The surface this nanobody covers on its target, a GrlR family regulatory protein from Pantoea, is made mostly of β-strands, with a short stretch of loop. Aromatic and aliphatic side chains lie there among polar and charged ones. Every structure and every effect of a sequence change described here is a computed prediction, not a measurement.

Target sequence: MKDGLYVANFQSNNKGLGSGTVLVRNDAINGGDYAYYYQGRVLGAELRLRVKQYNRNALSIFGPLNDFHLILSINEHESNGYFLEGYVEEHPSFHLQVIAKKVSEIIV

Starting nanobody: QVQLVESGGGVVQPGRSLRLSCAASGSTSDIVRMGWYRQAPGKQRELVASILVKKGKTNYADSVKGRFTISRDNSKNTMYLQMNSLKPEDTAVYYCYALHVEEVGEFRYYFSDYWGQGTQVTVSS

Modelled complex:
């Protein structure tokens, strides 16, 4: 994935919706939303992302899950974004689709 | 607003082939993925094959790998499923599917699922 600051929109196979912000730098990914923070790396054509709840009062697309991993395939989408899809590693029947759009370069 | 129209279902003997077609119309530029699902009586609908519209990357259920091929005609917004070496367990209603992703505001996306009416495939002697 190209370095940058992204807004991500995501939907699960049970039709839950969410949005978050992520930073991509040197194949490292860090980000979060109202309920969760994310940390992971690009590994070839895939992304493995730890997702951990920090806000127990927020509604969650992931239901009762509070510390888990996403395995997502990475596909280019338009000139400035990605379509990602995959599953929760600990619960593989839980599928997720993501559109990530670059909003800015990162500041170092 | 996507309309999906399937064709090509029918009754065939084991070991024979069928080709399903799905013509997409409407807001087709926002389709990011298409696929075929099937549902046998009393069972849940299952993914058979999918294709990413722009890159052409394909994915298959294990039960159909090596026998079925998904493809798309770049010029016609039409998806195909070539089904070879058909078995009785392939008997199902086959549904065309499209995932539509529309930007509805600055960095806001709306995900929509579109389904065809289904076409019956029956494999029996």
């Amino acid at each position: 994935m190209k370095d940058g600051l992204y807004v991500a929109n995501f939907q699960s196979n049970n039709k839950g919706l969410g949005s978050g912000t992520v930073l991509v730098r040197n194949d490292a990914i860090n980000g979060g939303d109202y309920a969760y923070y994310y940390q992971g790396r690009v590994l070839g054509a895939e992304l493995r992302l730890r997702v951990k709840q920090y806000n127990r009062n927020a509604l969650s697309i992931f239901g009762p899950l509070n510390d888990f991993h996403l395995i997502l395939s990475i596909n280019e989408h338009e000139s400035n974004g990605y379509f990602l899809e995959g599953y929760v590693e600990e619960h593989p029947s839980f599928h997720l689709q993501v559109i990530a759009k670059k909003v800015s370069e990162i500041i170092v | 607003q996507v309309q999906l129209v399937e064709s090509g279902g029918g009754v065939v003997q084991p070991g024979r082939s069928l080709r399903l077609s799905c013509a997409a119309s409407g807001s087709t530029s926002d389709i990011v993925r298409m696929g075929w699902y099937r549902q046998a009586p009393g069972k849940q609908r299952e993914l058979v094959a999918s294709i990413l519209v722009k890159k052409g990357k394909t994915n298959y259920a294990d039960s159909v790998k090596g026998r079925f091929t998904i493809s798309r005609d770049n010029s016609k917004n039409t998806m195909y499923l070539q089904m070879n070496s058909l078995k009785p367990e392939d008997t199902a209603v086959y549904y065309c599917y499209a995932l539509h992703v529309e930007e509805v505001g600055e960095f806001r996306y709306y995900f929509s699922d579109y389904w065809g009416q289904g076409t019956q495939v029956t494999v029996s002697s």

Residues are numbered sequentially along each chain, not by an antibody scheme. Each variant is made from the running best, initially the starting nanobody, and compared with it.

The first variant changes three residues in the binder's CDR3 loop: leucine 99 to proline, phenylalanine 107 to tryptophan and arginine 108 to phenylalanine. It is predicted to weaken binding sharply, and no reliable pose emerges. Leu99 ordinarily rests on the target's Phe83 and Gln97, Phe107 lies against its Val7, Lys101 and Val103, and Arg108 only grazes its Asn9. Proline may distort the backbone, but the three effects cannot be separated.

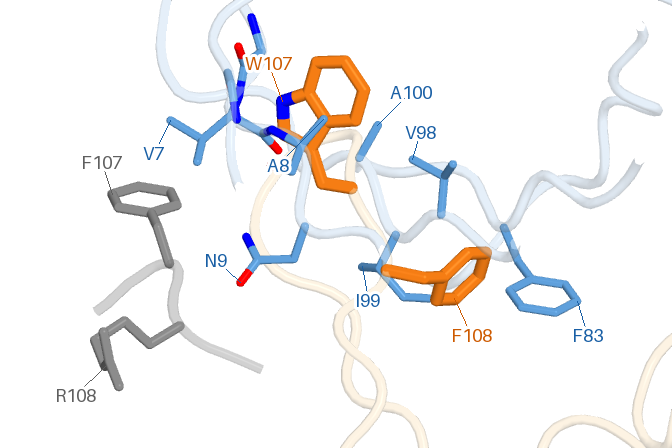
Tryptophan 107 and phenylalanine 108 laid onto the earlier pose near target Val7, Asn9 and Ile99, with old side chains gray, new ones orange and target residues blue. Here and below, any dashes link polar atoms that lie close in one sampled model; the description keeps to bonds found in a majority of the models.

Changing valine 32 to arginine, lysine 54 to histidine and phenylalanine 107 to tryptophan is also predicted to weaken binding greatly, leaving the pose uncertain. Val32, in CDR1, sits against the target's Phe83, while Lys54, in CDR2, hardly reaches its Glu78. A long, charged arginine may suit the aromatic contact poorly, though tryptophan is a suspect too.

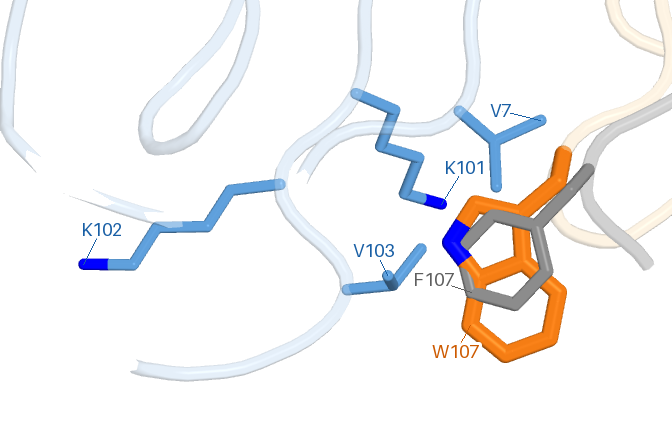
Phenylalanine 107 to tryptophan, with target Val7, Lys101 and Val103.

With phenylalanine 107 to methionine, phenylalanine 111 to tyrosine and aspartate 113 to alanine, predicted binding is far weaker and the binder cannot be placed with confidence. Phe111 normally spans the target's Asn9, Phe10, Gln11, Gln97 and Ile99, and Asp113 forms a salt bridge with its Lys15. Both aromatic positions and a charge pair are disturbed at once.

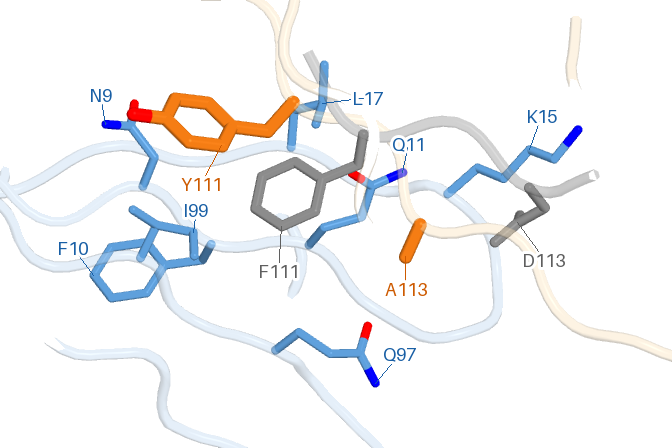
Phenylalanine 111 to tyrosine and aspartate 113 to alanine, with target Gln11, Lys15 and Ile99.

Aspartate 113 to tyrosine, alone, leaves predicted binding about the same. The salt bridge to target Lys15 gives way to a hydrogen bond with target Gln97, and the binder's Phe111 trades contact with Asn9 and Phe10 for Phe83. The bridge thus appears dispensable when other contacts compensate. The starting design remains the running best.

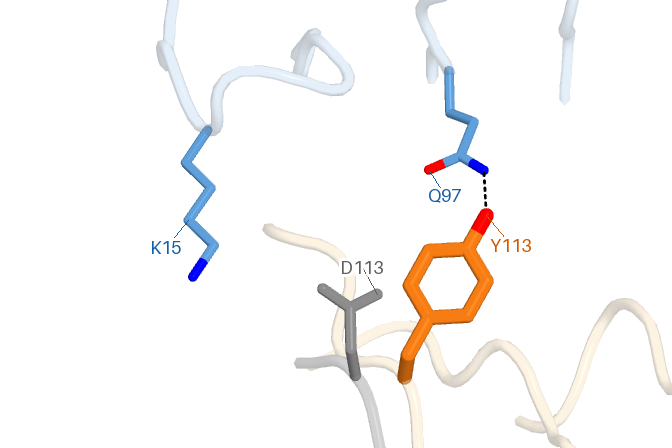
Aspartate 113 to tyrosine, with target Lys15 and Gln97.

Phenylalanine 107 to tyrosine makes little difference to predicted binding and is not kept. The ring still lies against the target's Val7, Lys101 and Val103, and the backbone still hydrogen-bonds to its Asn9. The added hydroxyl seems to be tolerated without finding a partner.

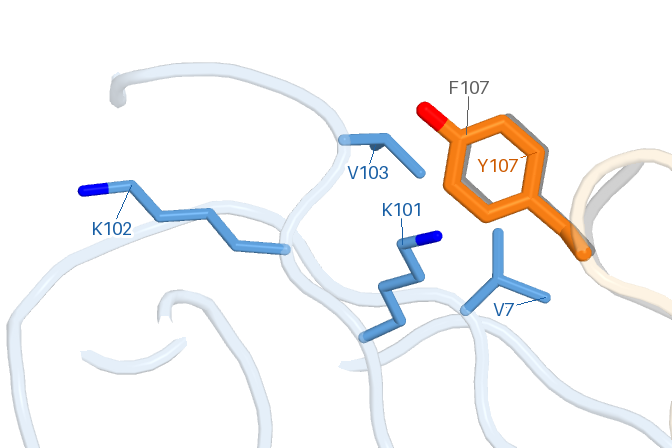
Phenylalanine 107 to tyrosine, with target Val7, Lys101 and Val103.

In CDR1, arginine 33 to lysine is predicted to strengthen binding. Both residues form a salt bridge with the target's Glu85, but lysine also packs against it. Its slimmer tip may let it settle closer while preserving the positive charge. This variant becomes the running best.

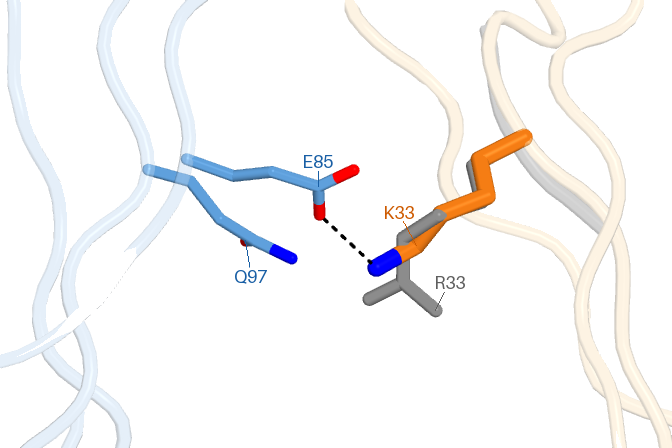
Arginine 33 to lysine, with target Glu85 and Gln97.

Combining glutamate 103 to serine with phenylalanine 111 to glycine is predicted to weaken binding severely, and yields no dependable pose. Serine cannot reproduce Glu103's salt bridge to target Lys101, and glycine has no side chain to cover the strands around target Phe10 and Ile99. The lost packing is the likelier cause, since that bridge also vanished in the Tyr113 variant at no net cost.

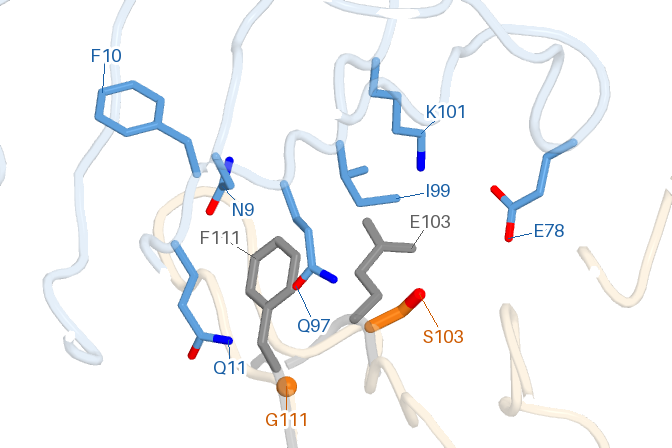
Serine 103 and glycine 111 laid onto the earlier pose, with target Phe10, Ile99 and Lys101.

A variant carrying lysine 33 to histidine, phenylalanine 107 to glycine and phenylalanine 111 to tyrosine is predicted to bind much more weakly, with its placement unresolved. Histidine is shorter than lysine and mostly uncharged, making it a poorer partner for target Glu85. Glycine removes the ring that covered target Val7 and Val103. The share due to Tyr111 is unknown.

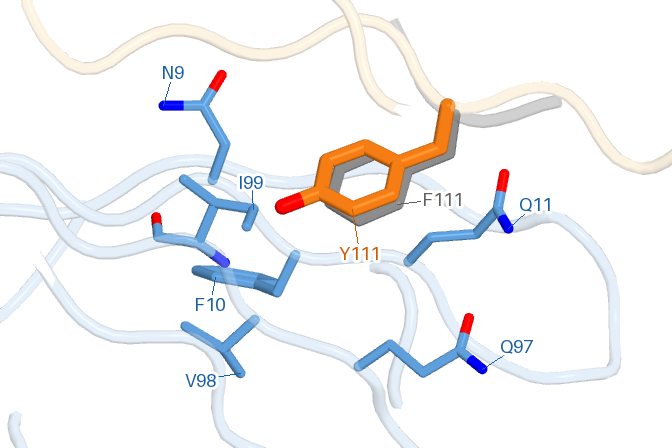
Tyrosine 111 laid onto the earlier pose, with target Asn9, Phe10, Gln11 and Ile99.

Leucine 99 to alanine is predicted to weaken binding greatly on its own. Alanine no longer reaches the target's Phe83 and only brushes its Gln97, and the binder's Tyr109 loses a backbone hydrogen bond to Asn9. Position 99 appears to need enough nonpolar bulk to fill the space over Phe83.

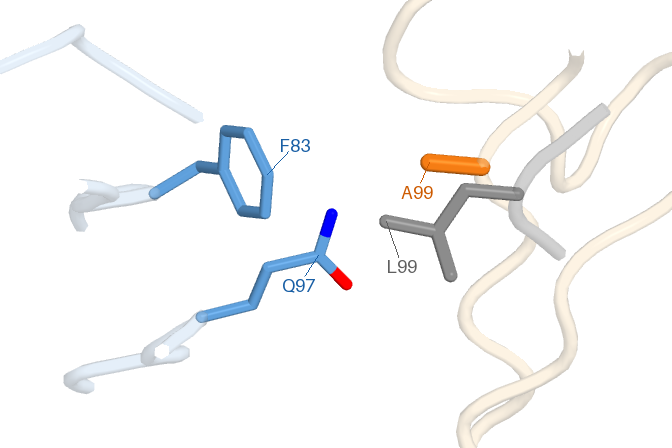
Leucine 99 to alanine, with target Phe83 and Gln97.

Replacing phenylalanine 107 with isoleucine likewise brings a large predicted weakening. Isoleucine holds on to the target's Val7 but loses Lys101 and Val103, and the backbone bond from binder Tyr109 to Asn9 disappears. Since tyrosine was tolerated, the site seems to prefer a flat ring with some reach to a short, branched side chain.

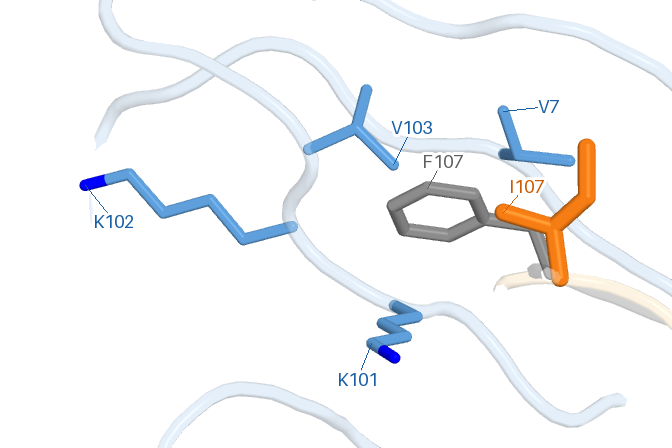
Phenylalanine 107 to isoleucine, with target Val7, Lys101 and Val103.

Together, leucine 99 to phenylalanine, arginine 108 to glutamine and phenylalanine 111 to leucine are predicted to strengthen binding. Phe99 keeps the contacts with target Phe83 and Gln97, Leu111 keeps those with Asn9, Phe10 and Gln11, and Gln108 makes no lasting contact. The binder's Val32 now reaches His77, while its Lys33 gains Phe83 and a hydrogen bond to Gln97.

Moving a ring from 111 to 99 may seat CDR1 better, although no single replacement can be credited. The backbone bonds to target Asn9 are lost, so they are apparently not essential. All three replacements enter the running best.

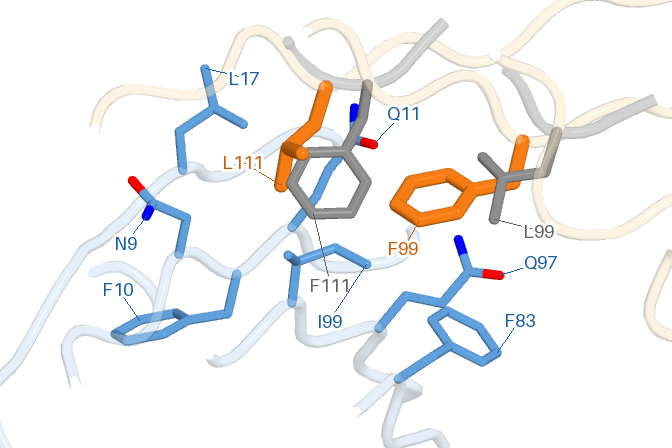
Leucine 99 to phenylalanine and phenylalanine 111 to leucine, with target Phe10, Gln11, Phe83 and Gln97.

Lysine 54 to tyrosine is predicted to strengthen binding further and is carried forward. Where lysine scarcely met the target's Glu78, tyrosine lies along Glu76, His77 and Glu78. The binder's Val32 also gains Ile99, though its Glu103 loses the bridge to Lys101. A broad ring seems to serve this acidic stretch better than a positive charge that hardly engages it.

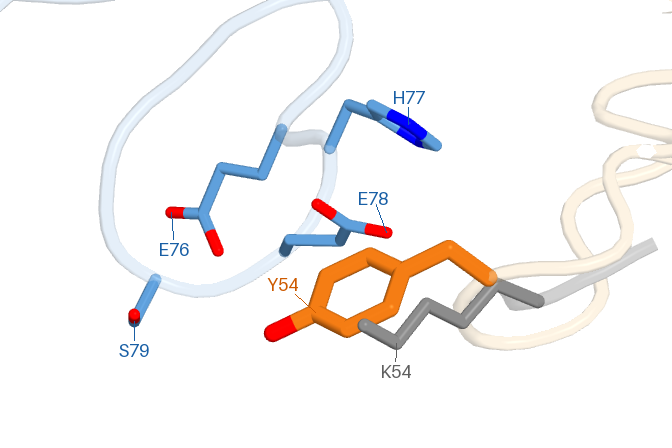
Lysine 54 to tyrosine, with target Glu76, His77 and Glu78.

Valine 32 to leucine, lysine 55 to histidine and leucine 111 to tyrosine are jointly predicted to weaken binding by a wide margin. Leu32 retains target Phe83 but loses His77 and Ile99, His55 gives up Lys55's salt bridge to Glu76, and Tyr111 shifts from Asn9 and Phe10 toward Leu17. Hydrogen bonds from the binder's Lys33 and Tyr97 to target Gln97 also break. Any of the three replacements could be responsible.

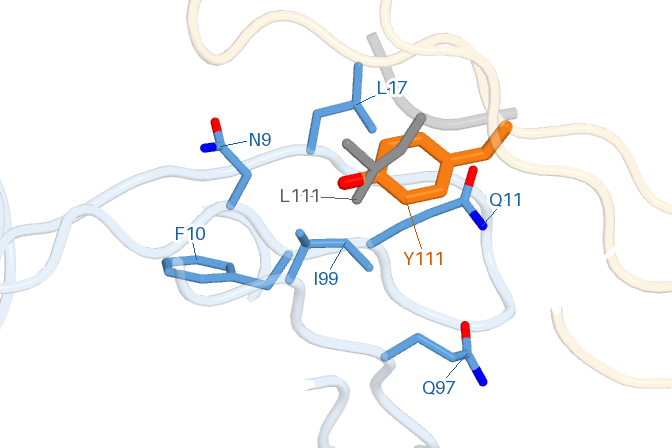
Leucine 111 to tyrosine, with target Asn9, Phe10, Gln11 and Leu17.

Tried on the current running best, phenylalanine 107 to tyrosine again leaves predicted binding essentially unchanged. Either ring covers the target's Val7 and Val103, which suggests that the ring matters and the hydroxyl does not. Phenylalanine stays.

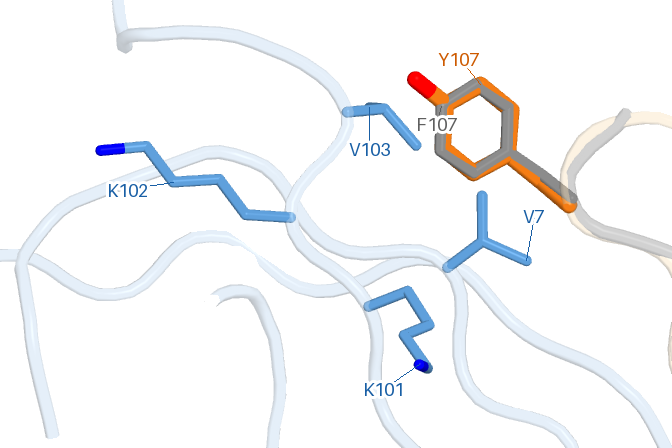
Phenylalanine 107 to tyrosine, beside target Val7 and Val103.

Valine 101 to alanine with tyrosine 109 to glutamine is predicted to strengthen binding, and both join the running best. Ala101 largely withdraws from the target's Ile99, while Gln109 settles on it in place of tyrosine's contacts with Asn9 and Lys101. The binder's Phe99 now reaches Ile99 too, and its Glu103 regains the bridge to Lys101, albeit near the like-charged Glu78. The smaller side chains may let CDR3 repack, but their separate contributions are unknown.

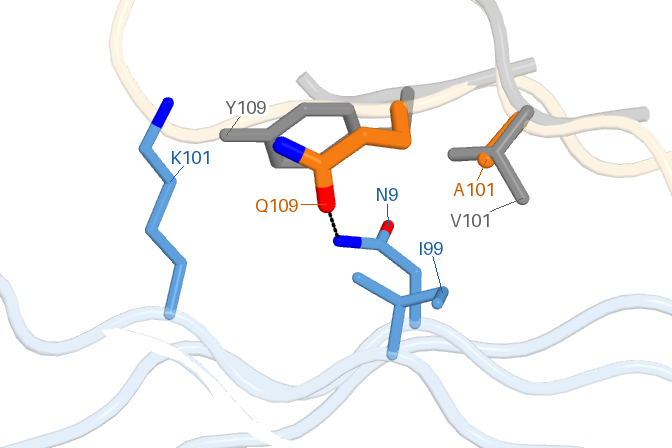
Valine 101 to alanine and tyrosine 109 to glutamine, with target Asn9, Ile99 and Lys101.

Predicted binding weakens steeply with phenylalanine 99 to histidine and serine 112 to alanine. Histidine hydrogen-bonds to target Gln97 but abandons the packing on Phe83 and Ile99, and the binder's Lys33 and Tyr97 lose their own bonds to Gln97. Ser112 had only skimmed target Gln11, so the polar ring at 99 is the more probable cause.

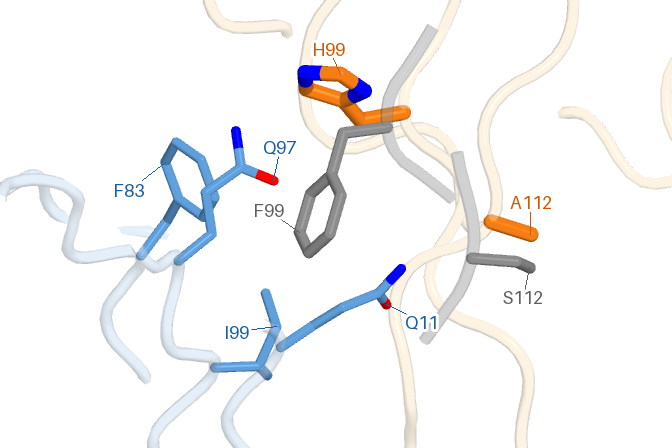
Phenylalanine 99 to histidine and serine 112 to alanine, with target Gln11, Phe83, Gln97 and Ile99.

Changing tyrosine 97 to arginine, phenylalanine 99 to histidine and leucine 111 to arginine is predicted to weaken binding drastically, with no trustworthy pose. The binder's Tyr97 had hydrogen-bonded to the target's Gln97, while Phe99 and Leu111 both covered its Ile99. Making these positions polar or charged plausibly spoils the central packing.

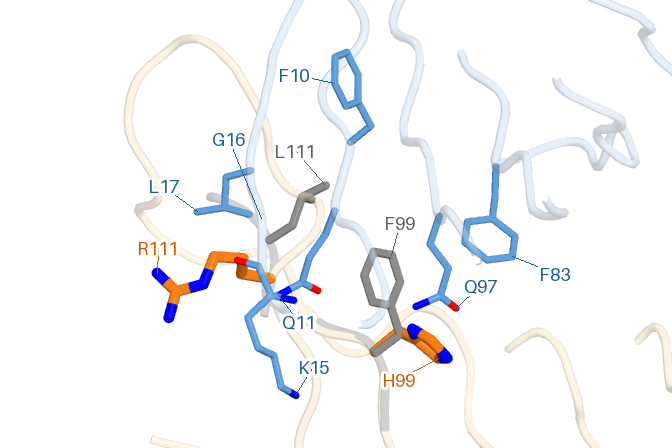
Histidine 99 and arginine 111 laid onto the earlier pose, with target Phe10, Gln11, Phe83 and Gln97.

Leucine 52 to tryptophan, paired with phenylalanine 107 to tyrosine, is predicted to weaken binding greatly. Trp52 keeps leucine's contacts with target Asn75 and Phe83 and adds Glu85, while Tyr107 stays on Val7 and Val103 and gains a backbone bond to Asn9. These contacts do not explain the result. Because Tyr107 was neutral in earlier designs, suspicion falls on tryptophan, which may be too bulky.

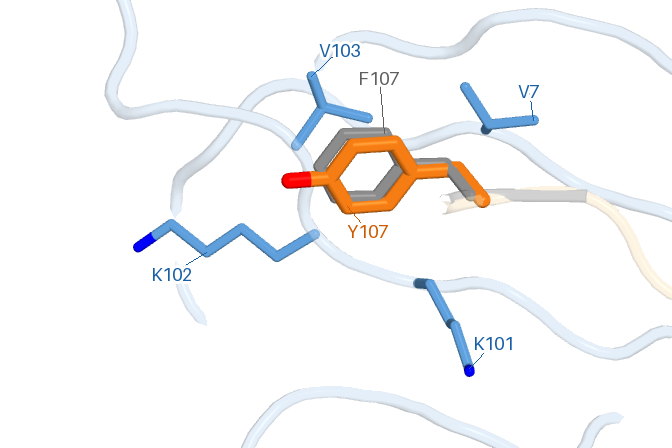
Phenylalanine 107 to tyrosine, near target Val7, Lys101 and Val103.

Lysine 57 to tyrosine, glutamine 109 to proline and serine 112 to lysine are together predicted to weaken binding, so the running best stands. Tyr57 loses lysine's hydrogen bond to target Asn75, and Lys112, like serine, hardly meets Gln11. Pro109 contacts Asn9 and Ile99, but the binder's Leu111 slips off Ile99. The lost bond or a stiffer CDR3 could account for the decline.

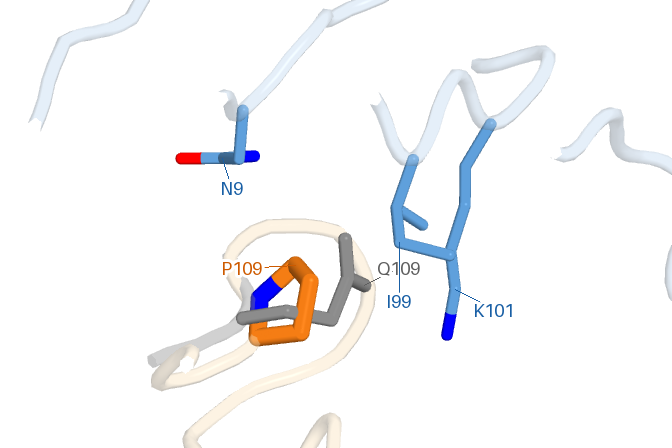
Glutamine 109 to proline, with target Asn9, Ile99 and Lys101.

The best design overall carries Lys33, Tyr54, Phe99, Ala101, Gln108, Gln109 and Leu111. It is predicted to bind far more strongly than the starting nanobody, and its interface is modelled with confidence.

Final nanobody: QVQLVESGGGVVQPGRSLRLSCAASGSTSDIVKMGWYRQAPGKQRELVASILVYKGKTNYADSVKGRFTISRDNSKNTMYLQMNSLKPEDTAVYYCYAFHAEEVGEFQQYLSDYWGQGTQVTVSS

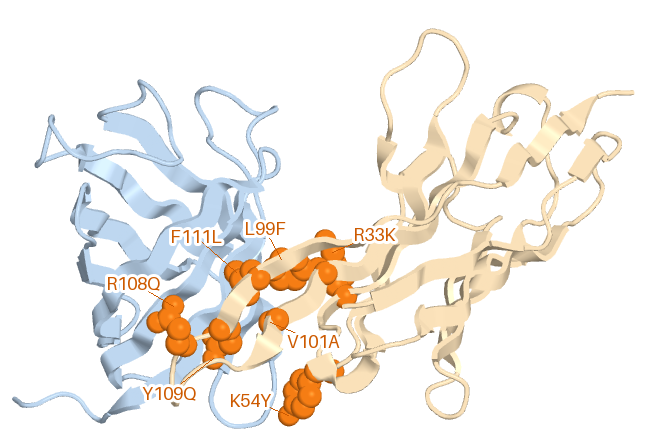
The whole final complex, with the target pale blue, the binder pale orange and side chains that differ from the start as orange spheres.

For this target, the predictions favor nonpolar cover over Phe83 and Ile99. The binder supplies it with a large hydrophobic residue at 99, phenylalanine in the best design, flanked by valine at 32 and leucine at 52. Leucine at 111 extends the cover toward the target's Phe10, and phenylalanine or tyrosine at 107 suits its Val7 and Val103. Smaller residues at binder positions 101 and 109 are favored as a pair.

Around this core, the predictions favor lysine at 33 against target Glu85 and tyrosine at 54 along Glu76 to Glu78. The best design also keeps Lys55, Lys57 and Tyr97 as partners for the target's Glu76, Asn75 and Gln97, though none is tested alone. The salt bridges from binder Glu103 and Asp113 appear more negotiable.

The clearest replacements to avoid are alanine at 99 and isoleucine at 107. Histidine at 99, tryptophan at 52 or 107, and glycine, arginine or tyrosine at 111 are also doubtful, although they appear only alongside other replacements in variants predicted to bind far more weakly.